Substitutions in a minibinder against an NTR domain protein

A tryptophan on a strand, with a phenylalanine next in the chain, is the landmark of this site on the NTR domain-containing protein of Pleurodeles waltl. Much of the remaining site consists of loops. The binder has 64 residues and three helices. Every structure and binding effect described here is a computed prediction, not a measurement.

Target sequence: MISLFNICPPSDACPCVDFHLQSFFCNWDFVIKGEFLTERNVTTHSGFSREGYDILVKKVFKGGDLLGKVIFVSRMVGTSCEIRYDYRNTDCLIIGRGSSTSDNMYLNACSYVSLWSQLSANQIKGIHGAYSAGCNCTIWFCSGEQCAPTTCPLMDLDRDSDKALKERCVSKNGTCTWESVQ

Starting binder, the first working design: SLLRIALKLYPYFSPEEKEKFIKMAREFNKLIGNPENKEKAEKIRKEFMKFAKELRDKYKDKLQ

Predicted structure:
Amino acid sequence: MISLFNICPPSDACPCVDFHLQSFFCNWDFVIKGEFLTERNVTTHSGFSREGYDILVKKVFKGGDLLGKVIFVSRMVGTSCEIRYDYRNTDCLIIGRGSSTSDNMYLNACSYVSLWSQLSANQIKGIHGAYSAGCNCTIWFCSGEQCAPTTCPLMDLDRDSDKALKERCVSKNGTCTWESVQ
Amino acid sequence: SLLRIALKLYPYFSPEEKEKFIKMAREFNKLIGNPENKEKAEKIRKEFMKFAKELRDKYKDKLQ
Repeated sequence: MISLFNICPPSDACPCVDFHLQSFFCNWDFVIKGEFLTERNVTTHSGFSREGYDILVKKVFKGGDLLGKVIFVSRMVGTSCEIRYDYRNTDCLIIGRGSSTSDNMYLNACSYVSLWSQLSANQIKGIHGAYSAGCNCTIWFCSGEQCAPTTCPLMDLDRDSDKALKERCVSKNGTCTWESVQ
Repeated sequence: SLLRIALKLYPYFSPEEKEKFIKMAREFNKLIGNPENKEKAEKIRKEFMKFAKELRDKYKDKLQ
């Protein structure tokens, strides 16, 4: 309860379109287990500021050859999607955008960042591979006949709901449905 | 928040409104990632939130 209120509420300043951890895994660019280290500031000649975090990458679930590296991710200062984290020297699940090849990796107000210790067993299994099987499905707001066959309905945005903590959306016989992550 | 309300109303939007809503939100997310697109992204965000407000007002009777 408490951690969800303090991490990433939906914001009109930065409209988000992903809410279930599977959607983050499927639609975002990097998915890592990592540790926030130092906060750094880089200012370009044009006056553009790149404030952000060094992150020690401990595991890579998606996003290329990052294992064991310290990467820099922008926290999007100067935009309506600016974010600040106060995690320090602790393992986090970190899901963001960009790539090291573009030299533009970032976290924003829509990113998924959580203490690793707060993930459910089912979410950990999801990140390790169970969510990947559902990336041809869509998780979105719909009900009944309004849901396309490839869409699992999401009606509760709370990160501590049963669908958030326990379930994945996968295709069975051409139709995407919710099921428990084993 | 306005976005949370609009998402609850999303199933009632017309097909055209659904398409526009998703497209605008995704365009914002793609643009804001590149600092060179900051002004363009902010313009899209404002248009999106105006559209979301119109949809909320149009469909608010469905919130029961």

Problem. Binder I32, in the loop between helices 2 and 3, rests against target T79 and C81. A52 and K60, in helix 3, have no stable contact with the target. What do I32A, A52M and K60L do together?

Solution. They are predicted to be neutral and are not kept. A32 lies against target M76 and N108, with a backbone hydrogen bond to N108, while M52 and L60 make no lasting contact. The loop may be trading one set of partners for another of similar value.

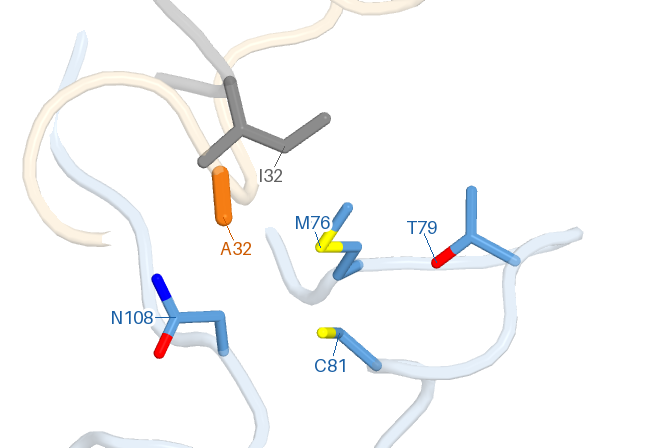
I32A near target M76, T79, C81 and N108, with the old side chain gray, the new one orange and target residues blue. Here and below, any dashes link polar atoms that lie close in one sampled model; some don't hold up in repeat predictions, and the text doesn't count them.

Problem. Binder I5, in helix 1, has no steady partner on the target. How does I5E fare?

Solution. The prediction is about level, so the working design stands. E5 also lacks a partner, and the contact shifts elsewhere apparently add up to little.

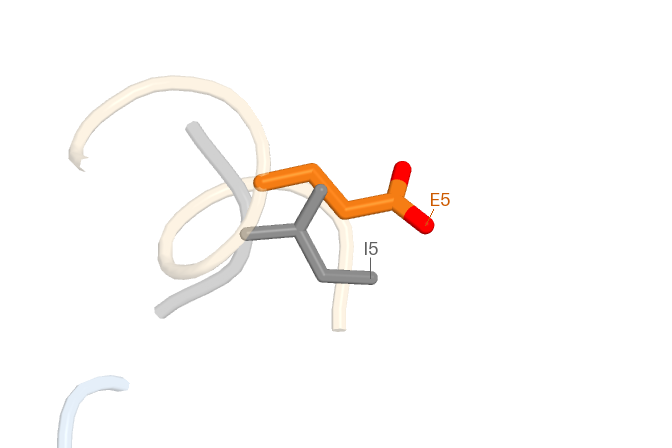
I5E, with no target residue near enough to draw.

Problem. Binder P35, in the loop, leans on target F48. In helix 3, E42 grazes target S80, and R45 hydrogen-bonds to the backbone of target D12 while lying against A13 and P15. What follows from P35L, E42A and R45D?

Solution. The design is disfavored by the calculation, which cannot place it reliably. A short, negative aspartate is probably a poor replacement for arginine near acidic target D12, but the other substitutions may share the blame.

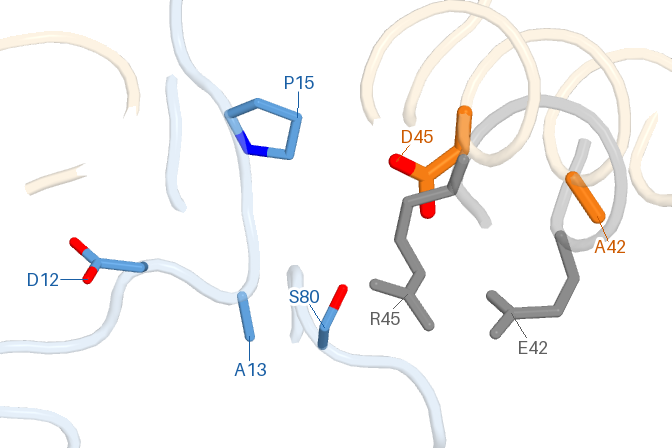
R45D and E42A near target D12, A13, P15 and S80.

Problem. Binder A6, in helix 1, makes no sustained target contact. What is the effect of A6I?

Solution. It comes out behind in the prediction. I6 makes none either, so contacts offer no explanation. The larger, branched side chain might disturb the binder's own packing.

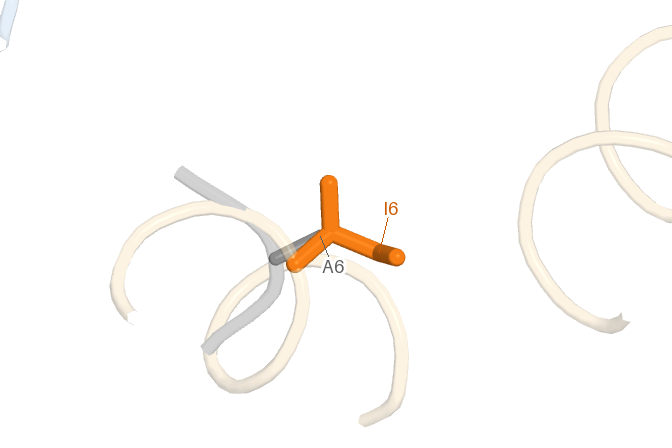
A6I, with no target residue in drawing range.

Problem. Binder P35 sits against target F48. What happens with P35S alone?

Solution. The substitution is predicted to be deleterious, and the binding geometry becomes uncertain. Proline restricts the backbone and offers a nonpolar ring, so serine may both loosen the loop and give up useful packing.

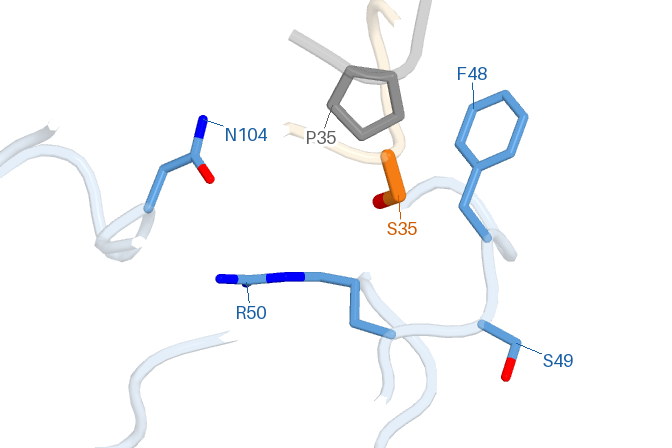
P35S near target F48, S49, R50 and N104.

Problem. Besides the P35 contact, binder K38 hydrogen-bonds to the backbone of target G78, and binder F48 covers target P15. Both lie in helix 3. How do P35N, K38L and F48L fare?

Solution. They come out behind, with no dependable modelled arrangement. Leucine cannot make lysine's side-chain hydrogen bond, and both the proline and the aromatic ring are gone. Any of these losses could matter.

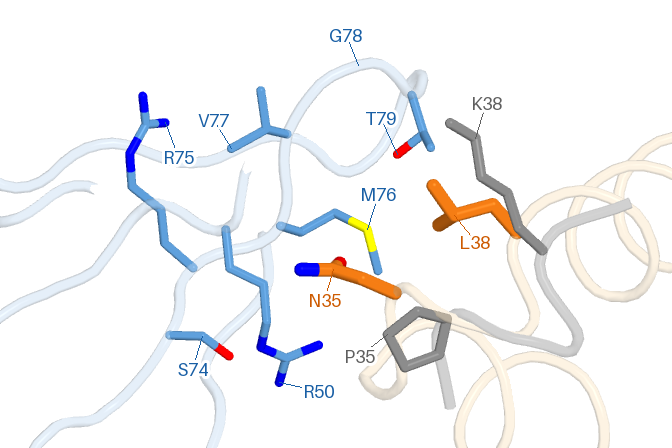
P35N and K38L near target R50 and the stretch from S74 to T79.

Problem. Binder N34, in the loop, only brushes target N104. What does N34H do?

Solution. The calculation disfavors it and finds no convincing placement. So faint a contact hardly explains this. Asparagine readily adopts turn conformations, and the loop's shape may depend on it.

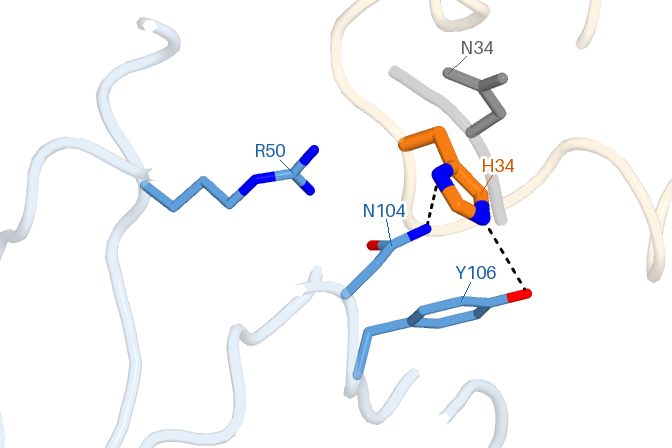
N34H near target R50, N104 and Y106.

Problem. Binder I22, in helix 2, lies against target W140. What is the result of I22D?

Solution. It is predicted to be beneficial and enters the working design. D22 still touches W140 and now hydrogen-bonds to it. Tryptophan's ring carries an NH donor, which a carboxylate can accept from and isoleucine cannot, a likely source of the gain. Binder L7 also shifts from target W140 to L157.

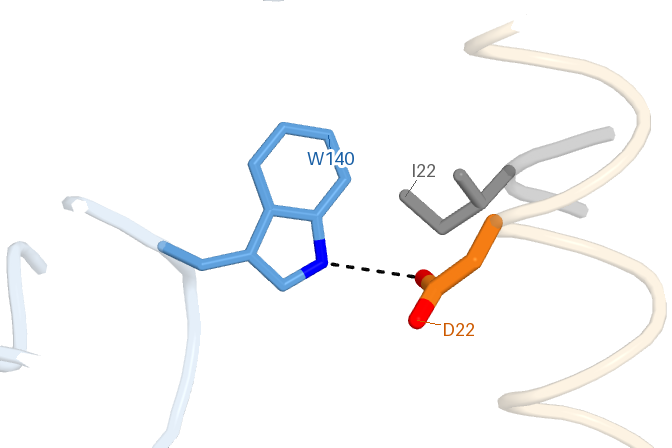
I22D beside target W140.

Problem. Binder K40, I44 and D61, all in helix 3, have no persistent target contacts. What do K40E, I44V and D61H do?

Solution. The design comes out ahead in the prediction, and all three are kept. None of the new residues engages the target, but binder N29 gains a hydrogen bond to target D18, and binder P35 meets target Y106. The effect seems indirect and cannot be assigned to one substitution.

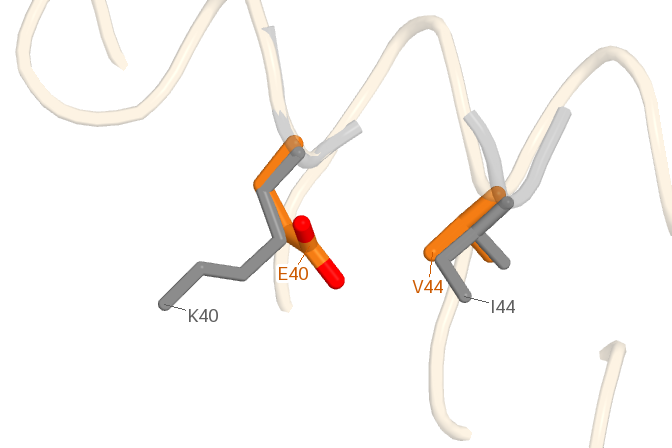
K40E and I44V, with no target residue close enough to show.

Problem. Binder I5 still has no steady target partner. How does I5E fare in the present working design?

Solution. This time it is favored by the calculation and carried forward. E5 remains out of contact, while binder S1 reaches target D12 and binder N29 loses a hydrogen bond to target R97. These shifts give no clear explanation, but the same substitution can evidently fare differently in different backgrounds.

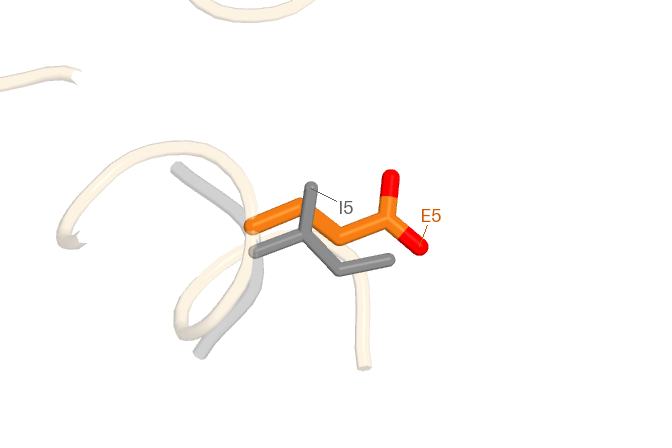
I5E, with no target residue nearby to draw.

Problem. Binder A52, in helix 3, has no regular contact with the target. What does A52R do?

Solution. It is predicted to be beneficial and joins the working design. R52 lies along target P15 and hydrogen-bonds to the backbone of P15 and C16. Binder F21 also gains contact with target W140 and F141. Arginine probably combines reach with donors for backbone carbonyls. The earlier M52, long but nonpolar, found no stable contact.

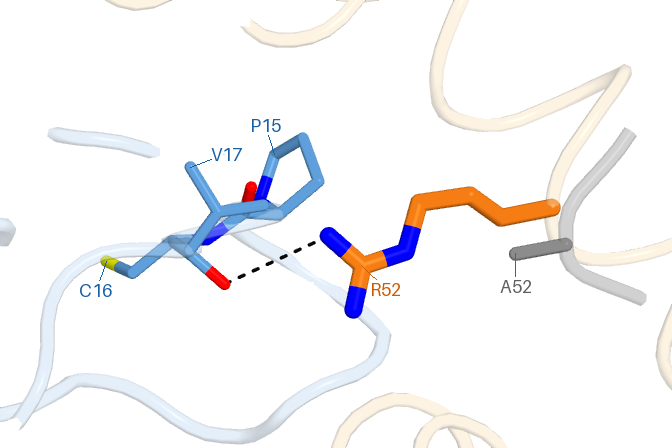
A52R near target P15, C16 and V17.

Problem. Binder E36, in the loop, now rests on target N104. What is the effect of E36L?

Solution. It is predicted to be strongly deleterious. L36 still touches N104, while binder F28 loses contact with target C81. The contacts explain little of so large a drop, though leucine may be ill suited to these polar surroundings.

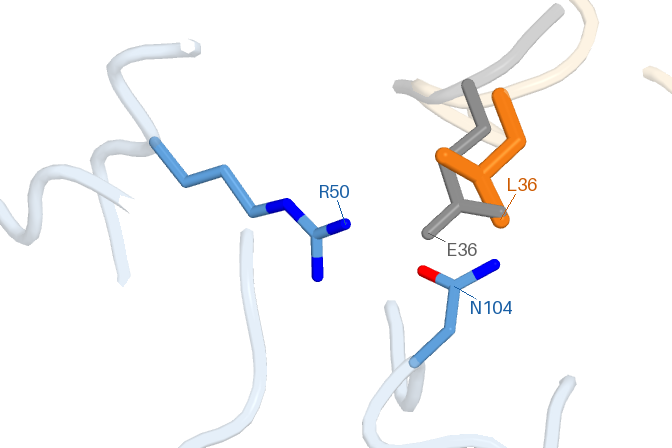
E36L near target R50 and N104.

Problem. Binder F48 spans target P15 and V17. What happens with F48V?

Solution. The design comes out far behind in the prediction. V48 keeps P15 but loses V17, and binder R4 loses its contacts with target F19 and L157. Valine is probably too small to fill this nonpolar space, and the disturbance appears to spread to helix 1.

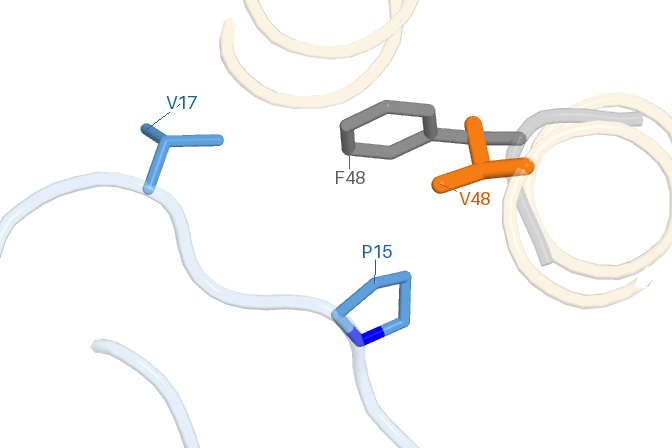
F48V near target P15 and V17.

Problem. Binder L9, in helix 1, has no steady target contact. D22 hydrogen-bonds to target W140, and R52 lies on target P15, bonding to the backbone there and at C16. How do L9Y, D22I and R52L fare?

Solution. The calculation strongly disfavors them. Y9 finds no partner, I22 touches W140 without a hydrogen bond, and L52 scarcely reaches P15. Losing the polar bonds at 22 and 52 is a plausible cause, consistent with the earlier single substitutions, although the individual shares are unknown.

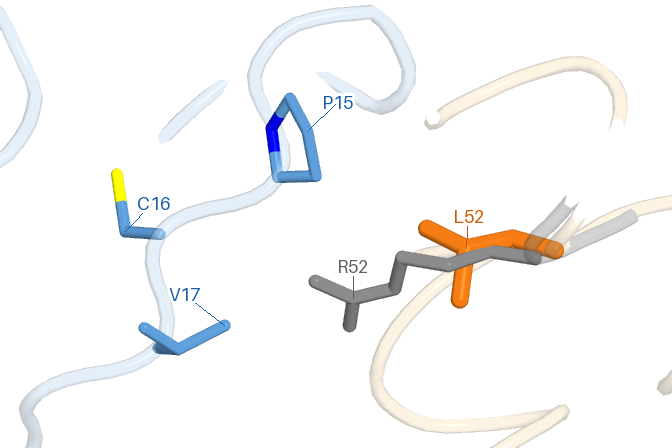
R52L near target P15, C16 and V17.

Problem. Binder L2, at the start of helix 1, lightly touches target D12. What does L2I do?

Solution. It is predicted to be neutral and is not adopted. I2 makes a backbone hydrogen bond to D12, while binder R4 loses its bond to the backbone of target L157. The two changes may offset each other.

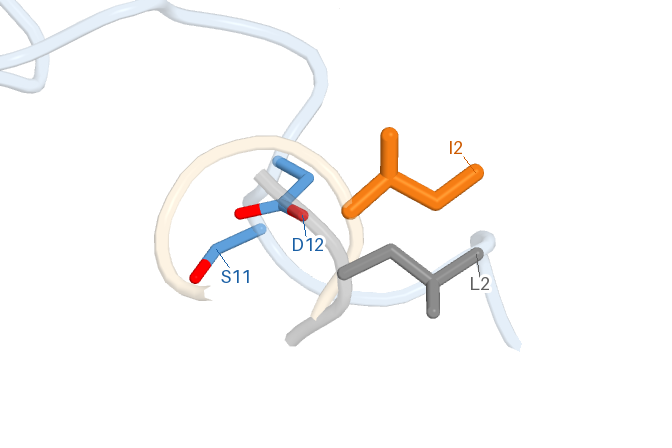
L2I near target S11 and D12.

The best design overall carries I5E, I22D, K40E, I44V, A52R and D61H. It comes out far ahead of the start in the prediction, with a confidently modelled interface.

Final binder: SLLREALKLYPYFSPEEKEKFDKMAREFNKLIGNPENKEEAEKVRKEFMKFRKELRDKYKHKLQ

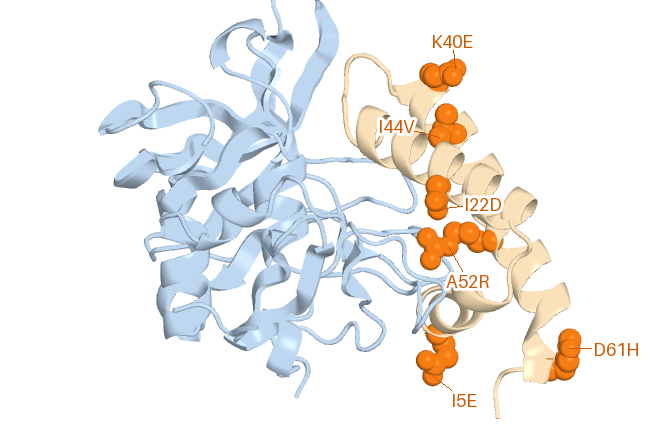
The final complex, with the target pale blue, the binder pale orange and side chains that differ from the start as orange spheres.

The predictions favor nonpolar packing combined with well-placed hydrogen bonds. Target P15 and V17 suit a large aromatic side chain at binder position 48, with arginine at 52 bonding to the neighboring backbone. Target W140 suits an acceptor, aspartate, at binder 22. Binder L7, Y10 and F21 cover the patch formed by target F19, W140 and F141, binder R4 forms a salt bridge with target D158, and binder F28 and R45 meet target P15 and C81, though none of these binder residues was varied alone.

In the binder's loop, the predictions favor keeping N34, P35 and a polar glutamate at 36, near target R50, N104 and Y106. They argue against shrinking binder F48 to valine, placing isoleucine at 6, or replacing the polar side chains at 22, 36 and 52 with greasy ones.